# Side-chain swaps in a minibinder against ribosomal protein bL9

A glycine, with no side chain to cover its backbone, left a flat spot on a helix of the target, the large ribosomal subunit protein bL9 from Chloroflexota. Beside it lay a patch of leucines, bordered by loops and charged residues. The binder was a 66-residue miniprotein that met this surface with two helices.

Target sequence: MKVIFLEDIPHVANTGDVKEVKTGYARNYLLPRKLAVAATSQEMARLESIRKIGLVRLSKLKEGAQALAERLESASIVLKVRSGPTGRLYGAVTNAMVAQELSTMMEVEFDRRDVQLEDSIHELGSFQARVKLHPELTTTVTLAVEDIEA

Starting binder: SQEELLEKAEFFLQEAKAYSRLYRRYSRRSGSRRARRKARYARMMAVFYLLLAKIFFEMAEEEAQQ

All structures and outcomes here were computed rather than measured, and experiments might tell a different story.

At the start, the binder's second helix laid M44, V47, F48, L51, L52 and I55 across target L61, L68, V108 and L133. From the first helix, F12 covered the glycine, target G64, while K8 and E15 formed salt bridges with target E63 and R57.

## L51A

Predicted affinity increased with L51A. The leucine, in the middle of the binding face, had touched target L68, M106, V108 and F110, whereas alanine reached only L68. Its neighbours took up the slack, with V47 meeting target F110 and I55 meeting target M106, and R40 gained a hydrogen bond to the backbone of target R113. The smaller side chain probably let the helix seat better. This mutant became the best design so far.

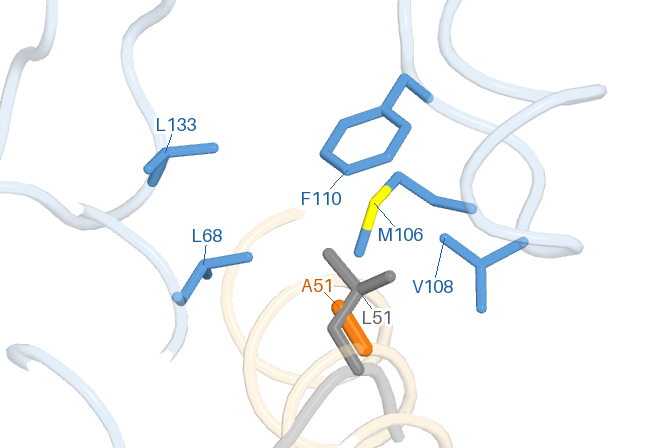
L51A beside target L68, M106, V108 and F110, with the old side chain gray, the new one orange and target residues blue. Only one of the repeated predictions is pictured each time, with dashes for its possible hydrogen bonds; some don't hold up in repeat predictions, and the text doesn't count them.

## Y41F

Y41F left predicted binding about the same. Both rings rested on target P135, suggesting that the tyrosine hydroxyl contributed little. The swap was not kept.

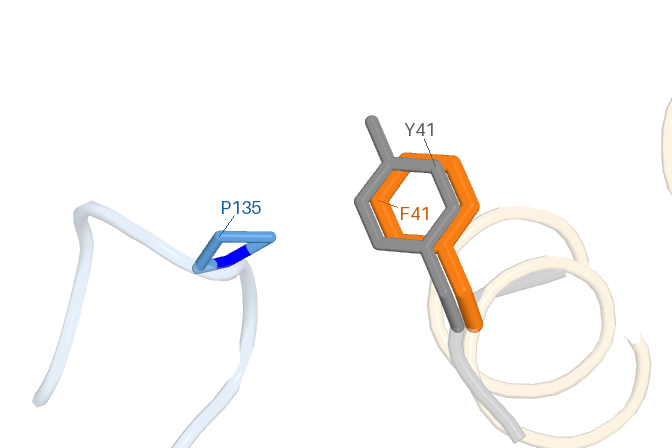
Y41F next to target P135.

## F12Y and F48M

The mutant combining F12Y and F48M was inferior by the score and was dropped. Y12 added hydrogen bonds to the backbone of target K60 and G64. M48 held target L61 and L68 but lost L133 and H134. A flexible methionine may have spanned the patch less well than a broad ring, though neither swap was tested alone.

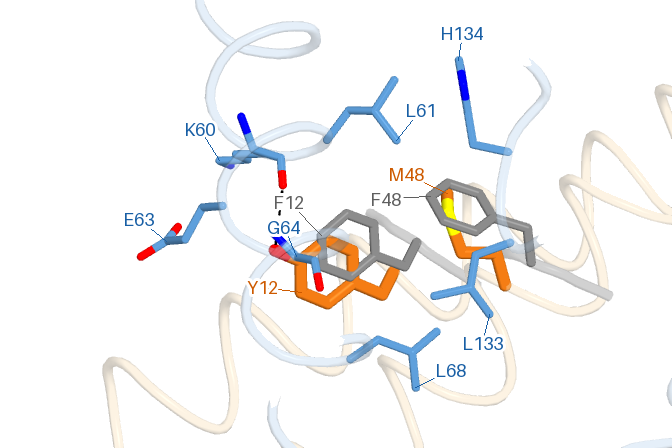
F48M and F12Y among target K60, L61, G64, L68, L133 and H134.

## M44E and L52V

With M44E and L52V, predicted binding was weaker, and neither was retained. Methionine had lain along target K132 through P135. Glutamate traded that packing for a salt bridge to target K132 and brought its negative charge near target D114, probably a poor exchange. V52 kept the leucine's partners, target G64 and L68.

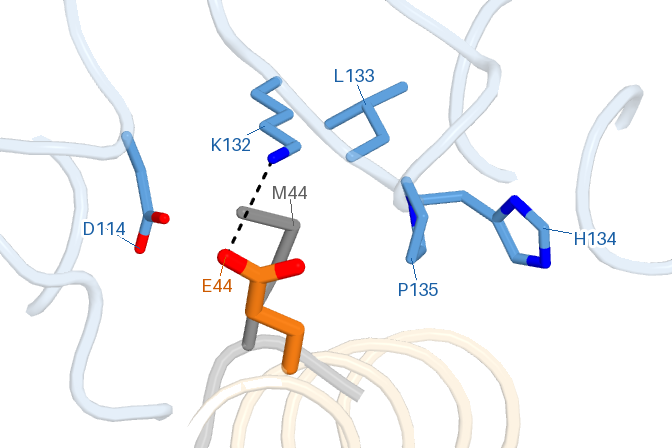
M44E near target D114 and the stretch from K132 to P135.

## M44L and L50R

M44L together with L50R had a positive predicted effect. Leucine preserved the packing along target K132 through P135, and R50 still leaned on target V108. Nearby, binder K54 gained contact with target M106 and a salt bridge to E107. Extra positive charge may have suited that acidic loop, but the credit could not be divided between the swaps. Both joined L51A in the best design so far.

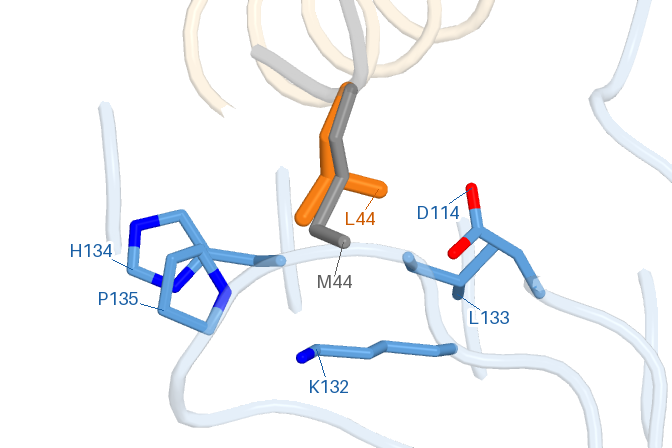
M44L alongside target K132, L133, H134 and P135.

## F11Y, F12Y and A51T

Predicted affinity decreased sharply with F11Y, F12Y and A51T, and all three were discarded. Y11 lost target R57, and Y12 made backbone hydrogen bonds but no longer lay against target G64. T51 only grazed target L68, M106, V108 and F110. Its branched, polar side chain may have sat awkwardly against that nonpolar surface.

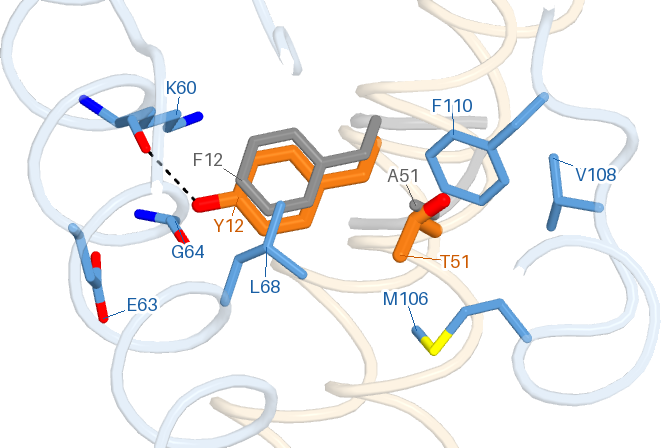
F12Y and A51T with target K60, G64, L68, M106, V108 and F110.

## K8L and R28A

By the model, K8L with R28A made the design less likely to bind, so the pair was set aside. L8 touched target K60 but gave up the lysine's packing and salt bridge with target E63. Position 28 had no lasting target contact either way, which made the lost charge pair the likelier cause.

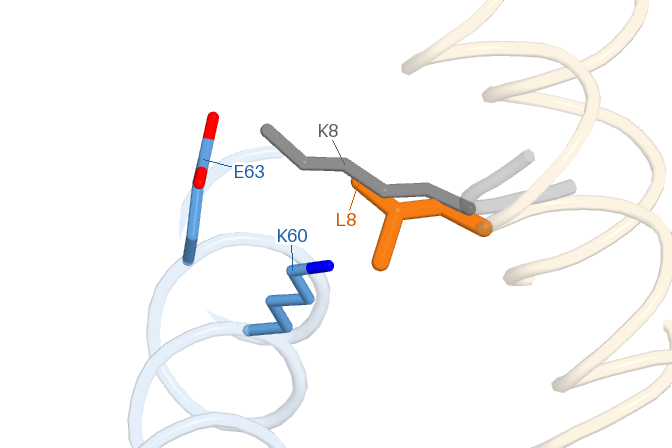
K8L near target K60 and E63.

## E7Q and R40W

The predicted effect of E7Q plus R40W was strongly negative. E7 had only brushed target K60, and Q7 made no stable contact. Tryptophan left the arginine's partners, target R113 and D114, for K132. Meanwhile, binder R43 switched from target D111 to D114, and L44 lost target L133, so the bulky ring may have disturbed this end of the interface. Neither swap went forward.

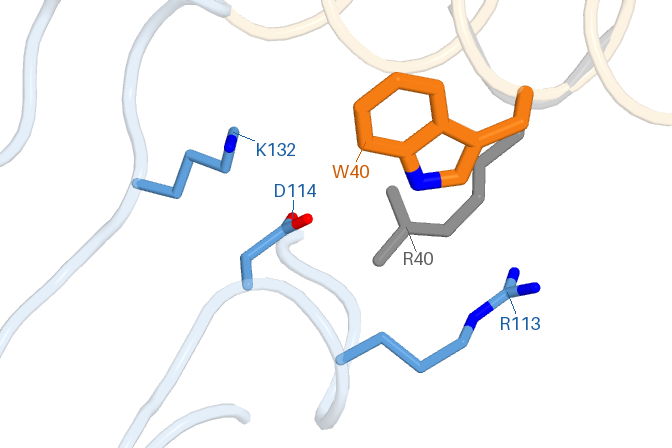
R40W among target R113, D114 and K132.

## L52I, A53S and I55V

The mutant carrying L52I, A53S and I55V was superior by the score and became the best design so far. I52 still sat on target G64 and L68, V55 still met target A67, L68 and R71, and position 53 stayed off the interface. Binder F12 gained target L61. A subtle improvement in fit was plausible, but such similar contacts did not really explain the gain.

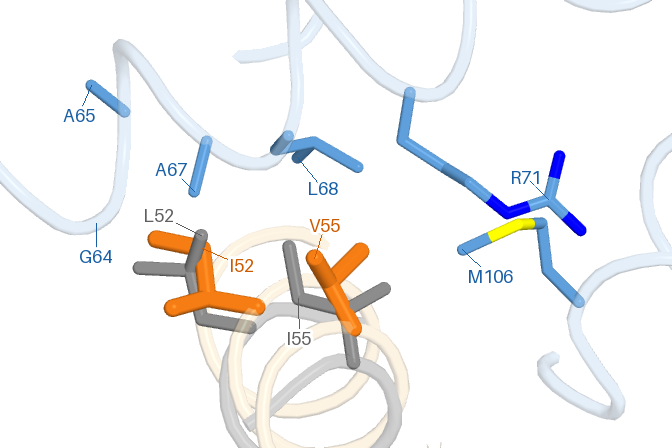
I55V and L52I facing target G64, A67, L68 and R71.

## K8L and V47T

Predicted binding weakened with K8L and V47T, and both were dropped. The salt bridge to target E63 disappeared again, as did the one between binder E15 and target R57. T47 hydrogen-bonded to the backbone of target E109 but let go of V108. The new bond apparently did not repay these losses.

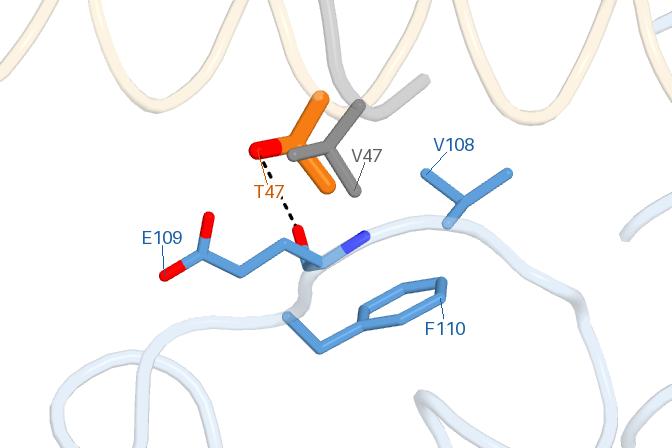
V47T beside target V108, E109 and F110.

## F12L, L44M and E58V

F12L, L44M and E58V gave a mutant far inferior by the score, which was not kept. L12 lost the ring's hold on target K60, L61 and G64. V58 could not pair with target R71, although binder E62 stepped in. M44 touched the same residues as leucine, so the losses at 12 and 58 offered the more visible explanation.

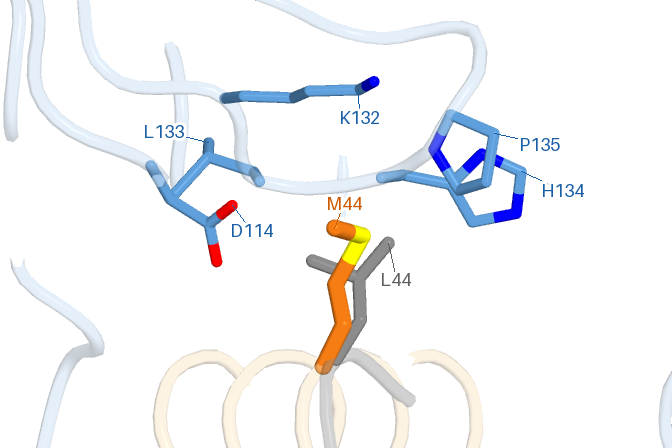
L44M by target K132 through P135, with the old binder laid onto the new pose.

## F48Y, F56L and E58D

Together, F48Y, F56L and E58D decreased predicted affinity, leaving the best design so far unchanged. Y48 gained target L137 but lost L61 and A65. L56 merely skimmed target A67, where phenylalanine had covered E63, G64 and A67. Since D58 kept the salt bridge to target R71, poorer coverage of the target helix was the likely cost.

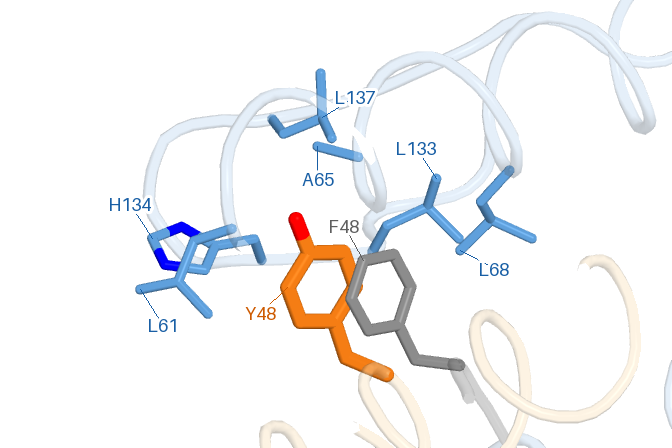
F48Y among target L61, A65, L68, L133, H134 and L137.

## E15D, I52F and E58N

The model made the E15D, I52F and E58N mutant far less likely to bind, and it was discarded. It could not be placed reliably on the target, so its contacts were unknown. A large ring may not have fitted against target G64 and L68, and the other swaps put the salt bridges to target R57 and R71 at risk.

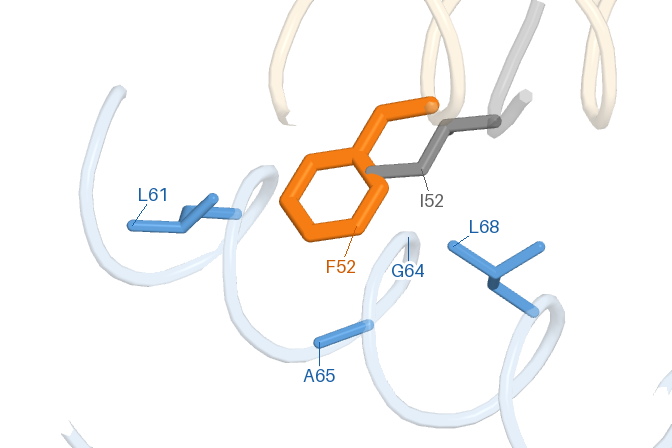
I52F with target L61, G64, A65 and L68.

## V47A

On its own, V47A had a negative predicted effect. Valine had pressed against target V108 and F110, whereas alanine scarcely reached that loop, and binder R43 lost its packing against target D111. Unlike position 51, this position seemed to need more than a methyl group, and valine stayed.

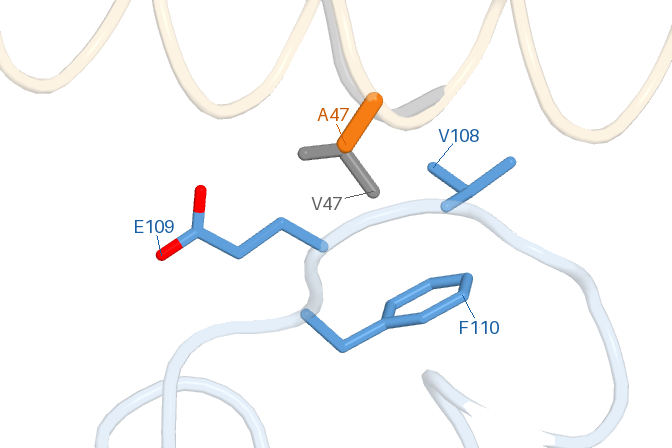
V47A next to target V108, E109 and F110.

## R40K

Predicted affinity was essentially unchanged by R40K. Arginine had formed a salt bridge with target D114 while lying against the like-charged target R113, and lysine held on to neither. Attraction and repulsion may have roughly cancelled. The best design so far kept R40.

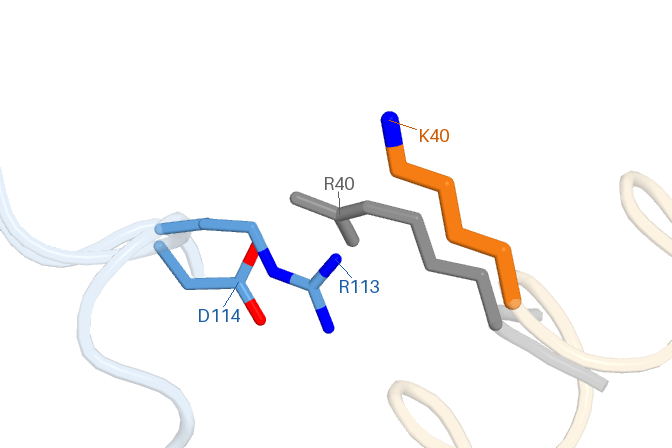
R40K near target R113 and D114.

## K8N and L44I

Predicted binding was much weaker with K8N and L44I, and neither was carried forward. N8 lost the salt bridge to target E63. I44 made only glancing contact with target L133, H134 and P135, perhaps because branching near the backbone suited this surface poorly. Binder F12 also came off target G64, and R40 off target R113 and D114.

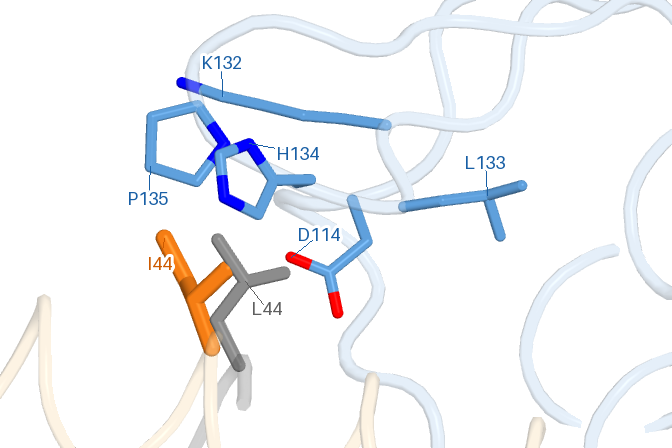
L44I alongside target K132, L133, H134 and P135.

## R43H and F48T

The R43H and F48T pair proved inferior by the score and was not adopted. Histidine lost the salt bridge to target D111. T48 touched target L133 and hydrogen-bonded to its backbone, but gave up L61, A65, L68 and H134, presumably being too short to bridge the patch.

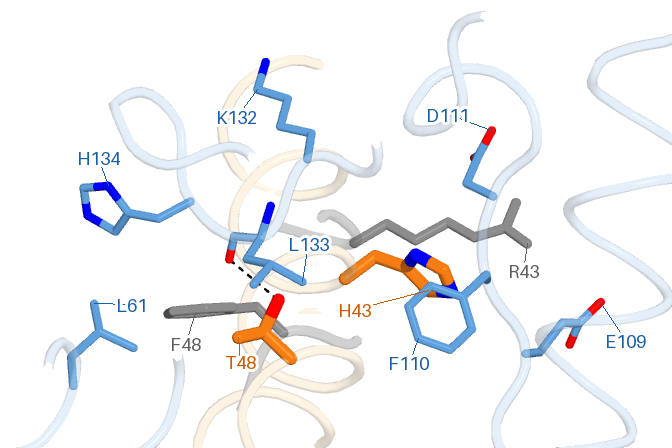
F48T and R43H with target L61, E109, D111, L133 and H134.

## The design with M44L, L50R, L51A, L52I, A53S and I55V

The overall best design carried these six swaps, all on the second helix. It was far superior to the start by the score, and its interface was predicted with confidence.

Final binder: SQEELLEKAEFFLQEAKAYSRLYRRYSRRSGSRRARRKARYARLMAVFYRAISKVFFEMAEEEAQQ

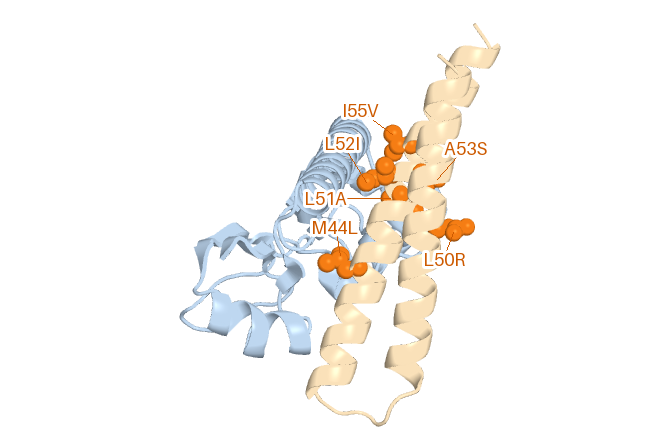
The whole final complex, with the target pale blue, the binder pale orange and side chains that differ from the start as orange spheres.

The predictions favored a nonpolar core of carefully sized side chains. The clearest evidence came from single swaps: alanine was preferred to leucine at binder position 51, facing target L68, and valine to alanine at 47, against target V108 and F110. The best design also had L44 along target K132 through P135, the compact I52 and V55 on the target helix, F48 spanning target L61 to H134, and F12 and F56 around target G64.

At the rim, the favored design paired binder K8, E15, R43, K54 and E58 with target E63, R57, D111, E107 and R71, respectively, while positions 40 and 41 tolerated conservative swaps. The warnings were less certain, because they came from combined swaps. On that evidence, the predictions favored keeping the charge at 8 and the phenylalanines at 12, 48 and 56, and avoiding glutamate or isoleucine at 44, large rings at 40 or 52, and hydroxyl groups that bought a hydrogen bond at the expense of nonpolar packing.